# Antibody substitutions against a bacterial SH3 domain

The target is a bacterial SH3 domain from Lachnospiraceae: MSEERKENQSVQTAASDTKNENIKILGVIESCGYLRVRKEPNKEADVIATIPVGTMVELVNDEVIDGFYAVHIEAGDGYCMADYIHITYPEKE

The starting antibody Fv, with chains H: and L: each numbered sequentially: VH: QVQLVQSGAEVKKPGSSVKVSCKASGGYFSIFAIHWVRQAPGQGLEWIGRILAFFDLTNYNQKFKGRATITADKSTSTAYMELSSLRSEDTAVYYCAKSGKPSSYYFSYWGQGTLVTVSS VL: QIQLTQSPSSLSASVGDRVTITCSASSSFNPLYWYQQKPGKAPKAWIYYTSFLQSGVPSRFSGSGSGTDYTLTISSLQPEDFATYYCQQQYGLLATFGGGTKVEIK

Every structure and change in binding described here is predicted, and none is measured.

1. What happens when the starting antibody, the first template, takes H:Y28→N and H:K101→G? Prediction: a large loss. In the template, H:Y28 in CDR-H1 lies against target residues E21, I23 and K92 (target residues carry no prefix) and hydrogen-bonds to the I23 backbone. H:K101 in CDR-H3 touches D17 and T18, bonds to the D17 backbone and forms a salt bridge with E58. The design has no reliable pose. Shorter side chains probably forfeit these contacts, but the two effects cannot be separated.

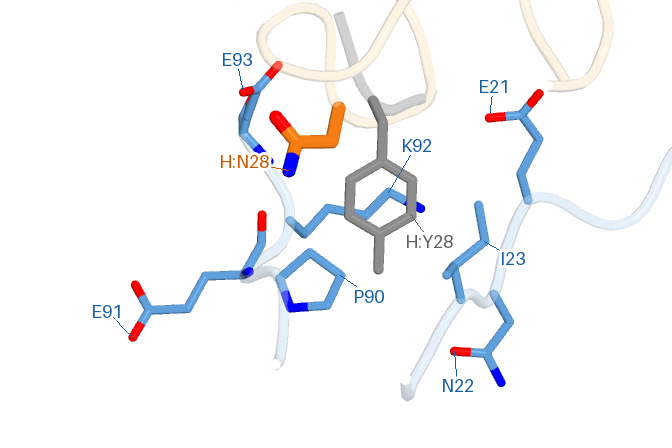
H:Y28→N on the template's pose near E21, I23 and K92, with the old side chain gray, the new one orange and target residues blue. Each close-up shows one of several predicted models, with close polar atoms joined by dashes; the text counts only contacts that most of the models share.

2. How does H:Y28→R fare alone? Prediction: it is damaging. Arginine is large like tyrosine, but flexible and charged, and may sit poorly beside I23 and the positive K92. Its placement is too uncertain to confirm this.

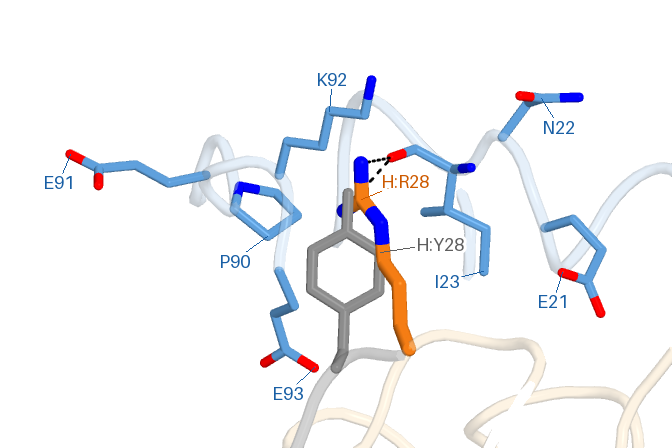
H:Y28→R beside target residues E21, I23 and K92.

3. What about H:Y28→F together with H:F55→Y? Prediction: the pair brings a large loss. One ring loses a hydroxyl, while the other, in CDR-H2, gains one where it meets the nonpolar V28 and M56. A missing bond to I23 or a buried polar group could contribute, but no dependable pose emerges to show either.

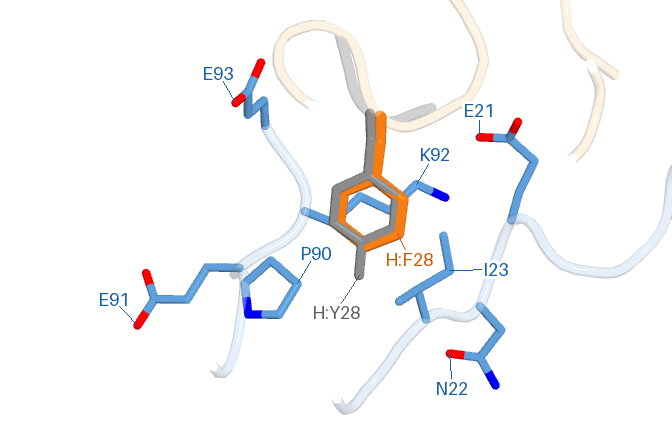
H:Y28→F with target residues E21, I23 and K92.

4. Does H:Y105→F in CDR-H3 make a difference? Prediction: a gain, and this design becomes the template. The substitution removes only a hydroxyl, and neither ring stays in contact with the target, so the contacts do not explain the result.

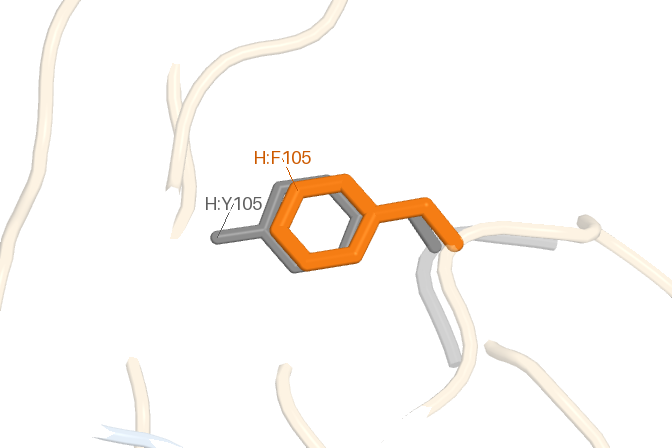
H:Y105→F, with no target residue near enough to draw.

5. What follows from L:F29→M and L:Y49→K? Prediction: they are very damaging, leaving the complex poorly defined. L:F29 in CDR-L1 has no lasting target contact, whereas L:Y49 in CDR-L2 rests on E74 and A75 and hydrogen-bonds to the I48 backbone. Losing the tyrosine seems the likelier cause, although methionine could also disturb its own loop.

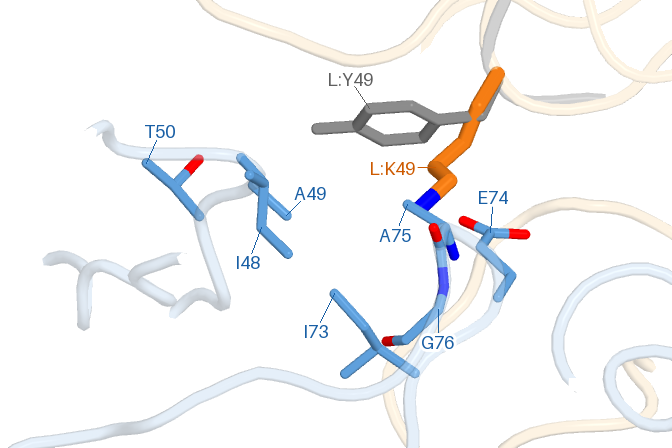
L:Y49→K on the template's pose, near target residues I48, E74 and A75.

6. How do H:Y28→S and L:Q54→E compare with the template? Prediction: a large loss, with no trustworthy pose. Serine is probably too short to reproduce the tyrosine's contacts, here with I23, E91 and K92. L:Q54 in CDR-L2 only grazes T18, but added negative charge may be unwelcome near this acidic target.

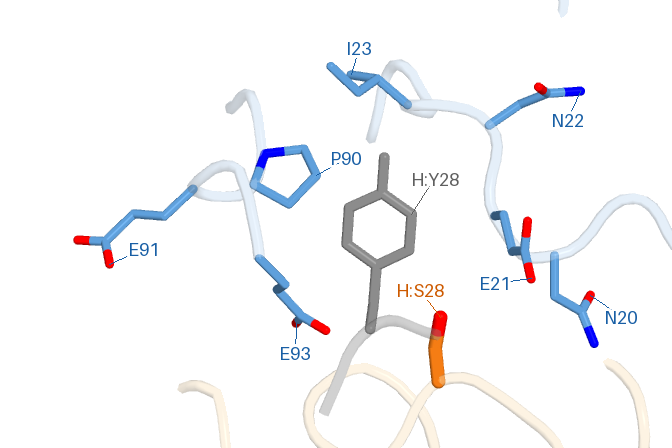
H:Y28→S among target residues N20, I23 and E91.

7. What do H:K101→W and H:S108→D do in CDR-H3? Prediction: they are advantageous, and both enter the template. Tryptophan gives up the salt bridge to E58 and spreads over D17, T18, I73 and E74. Aspartate touches T18 and hydrogen-bonds to T18 and N20, where serine had no persistent contact. H:Y28 and H:K98 also reach N20, and H:P102 gains a backbone hydrogen bond with M56. The new contacts plausibly outweigh the lost charge pair, though neither substitution can claim the credit alone.

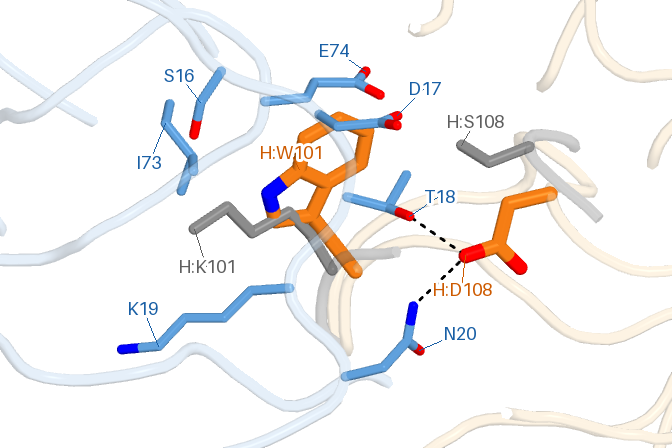
H:K101→W and H:S108→D with target residues D17, T18, N20, I73 and E74.

8. What is the effect of H:S104→K in the same loop? Prediction: a large loss. The serine hydrogen-bonds to E74. Lysine might seem a natural partner for that glutamate, yet the design cannot be placed with confidence. There may be room here only for a short side chain.

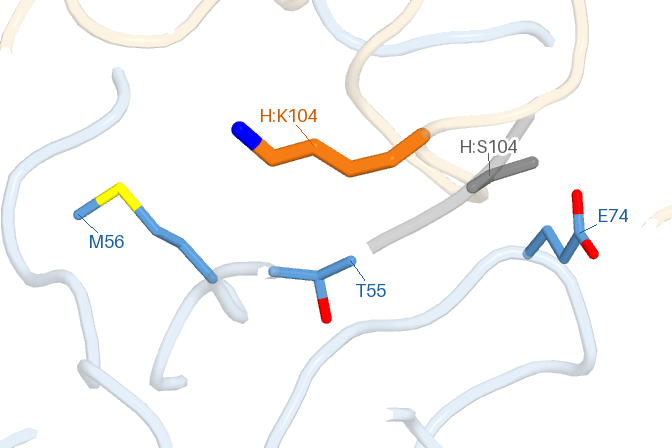
H:S104→K on the template's pose, beside target residues T55, M56 and E74.

9. What if H:Y28→F is combined with H:W101→L? Prediction: the combination is strongly damaging. The tyrosine touches N20, E21, I23 and K92 and bonds to the N22 and I23 backbones, while phenylalanine meets only E91. Leucine keeps I73 and E74 and adds target histidine 72, but lets go of D17 and T18. The pose shifts, and new contacts from H:I31 and H:L52 apparently do not make up for the losses.

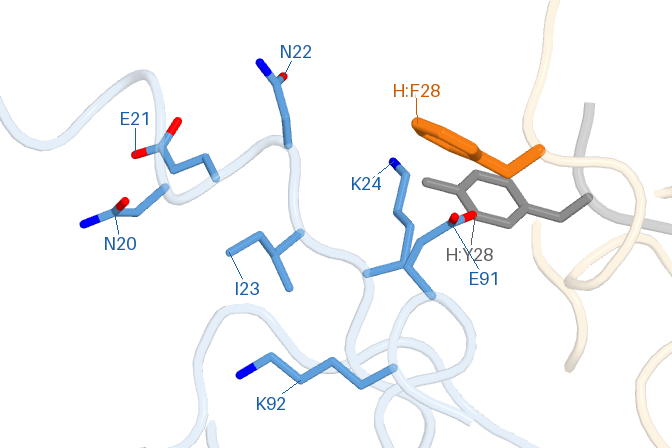
H:Y28→F near target residues N20, I23, E91 and K92.

10. How does the framework substitution L:Y48→L turn out? Prediction: a large loss, with no settled pose. Although outside the CDRs, this tyrosine lies against E74 and hydrogen-bonds to the S16 backbone. Leucine has neither the reach nor the hydroxyl, which probably accounts for the result.

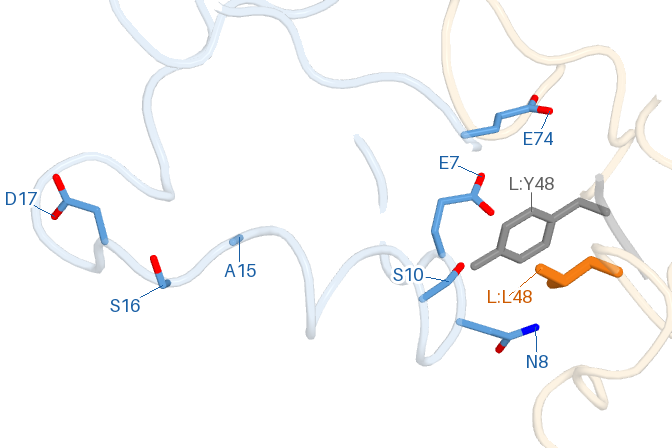
L:Y48→L with target residues S16, D17 and E74.

11. What does H:W101→S do by itself? Prediction: it is highly damaging. Where tryptophan covers D17, T18, I73 and E74, serine merely brushes E74. The antibody shifts, and H:V2 and H:Y28 lose N20. This suggests that the large ring helps position the neighbouring parts of the interface too.

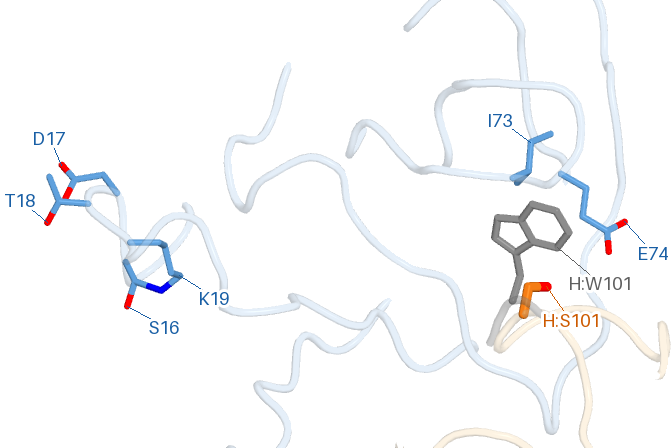
H:W101→S among target residues D17, T18, I73 and E74.

12. What comes of H:Y28→D with L:Y33→H? Prediction: a large loss, in a different pose. Aspartate keeps none of the contacts of H:Y28 and only skims D17. In CDR-L1, L:Y33 both touches and hydrogen-bonds to E74, while histidine holds no stable contact. Either substitution could be responsible.

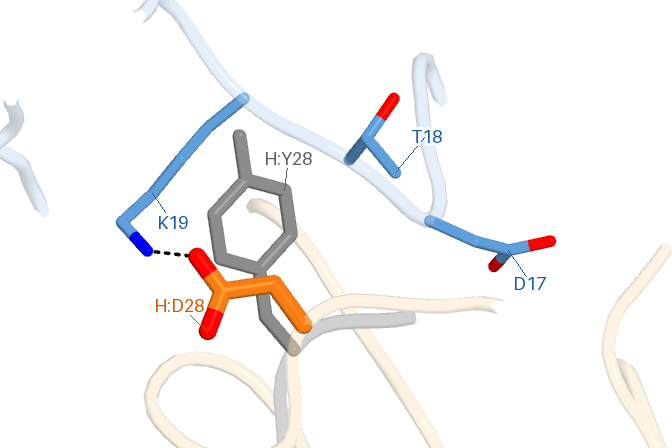
H:Y28→D near target residues D17, T18 and K19, with the template laid onto this design's pose.

13. Where do H:Y28→M and H:F55→L lead? Prediction: to a gain, so both are carried forward. Methionine rests on N22 in place of the tyrosine's wider contacts, and leucine retains V28 and M56. H:S30 loses its bonds to E93, but H:K98 and H:G100 now bond to the K19 backbone, and H:P102 meets I23. The benefit may come from this closer fit of CDR-H3, and cannot be assigned to one substitution.

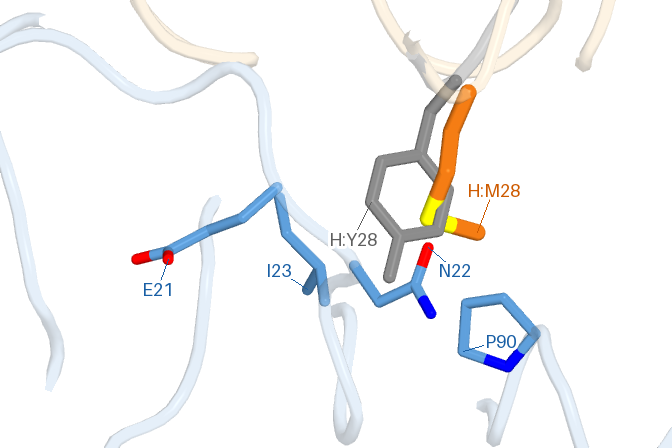
H:Y28→M near target residues E21, N22 and I23, with the template laid onto this design's pose.

14. What happens with L:L93→G in CDR-L3? Prediction: a large loss. Leucine covers P52 and G54, and glycine has no side chain to do so. The pose shifts and L:Q90 reaches P52, seemingly a poor replacement for the nonpolar contact.

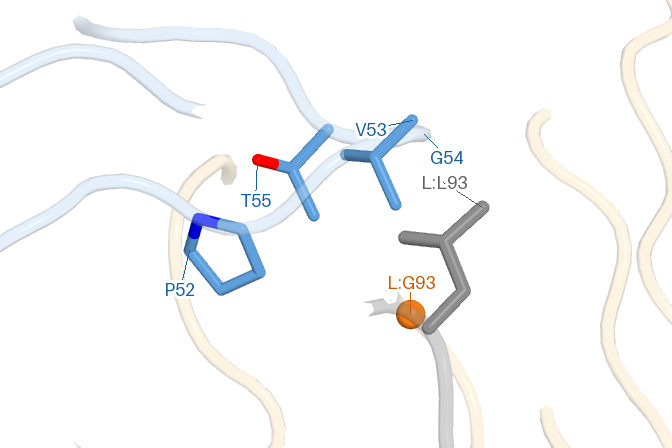
L:L93→G beside target residues P52, V53 and G54.

15. How do H:G26→D and L:Y49→K fare together? Prediction: they are severely damaging, and the pose is uncertain. H:G26 in CDR-H1 scarcely reaches N20, while L:Y49 engages I48, E74 and A75. Design 5 shares the lysine and the outcome, which points toward the lost tyrosine, although that substitution is never tested alone.

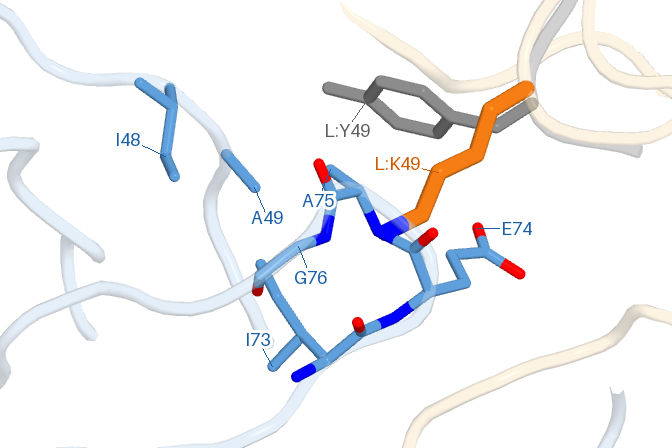
L:Y49→K on the template's pose, with target residues I48, E74 and A75.

The best is design 13, a large predicted gain over the start. It carries H:Y28→M, H:F55→L, H:K101→W, H:Y105→F and H:S108→D: VH: QVQLVQSGAEVKKPGSSVKVSCKASGGMFSIFAIHWVRQAPGQGLEWIGRILAFLDLTNYNQKFKGRATITADKSTSTAYMELSSLRSEDTAVYYCAKSGWPSSFYFDYWGQGTLVTVSS VL: QIQLTQSPSSLSASVGDRVTITCSASSSFNPLYWYQQKPGKAPKAWIYYTSFLQSGVPSRFSGSGSGTDYTLTISSLQPEDFATYYCQQQYGLLATFGGGTKVEIK

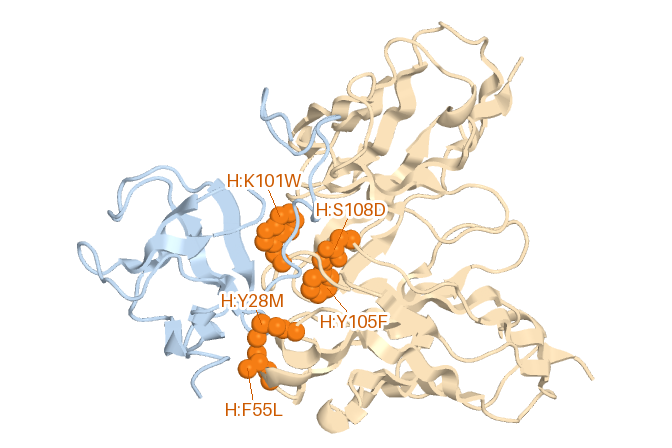
The final complex, with the target pale blue, the antibody pale orange and side chains that differ from the start as orange spheres.

The predictions favor a binder that covers the target's nonpolar strands with nonpolar side chains. H:I31, H:L52, H:F54, H:L55 and H:P102 gather around M56 and its neighbours L26 and V28, while L:L93 covers P52 and G54. CDR-H3 adds backbone hydrogen bonds to M56 and K19, a broad aromatic ring at H:101 spanning T18, I73 and E74, and an aspartate at H:108 bonded to T18.

Around E74, the predictions favor neutral hydrogen-bonding residues: a small serine at H:104 and tyrosines at L:33, L:48 and L:49. Phenylalanine is preferred to tyrosine at H:105 for reasons the contacts do not reveal, and H:28 suits tyrosine or, alongside H:L55, methionine. They argue against shrinking H:101 or L:93, removing those light-chain tyrosines, and placing lysine at H:104 simply because E74 is acidic. Charged or small polar residues at H:28 also look unfavorable, though only arginine is tested alone.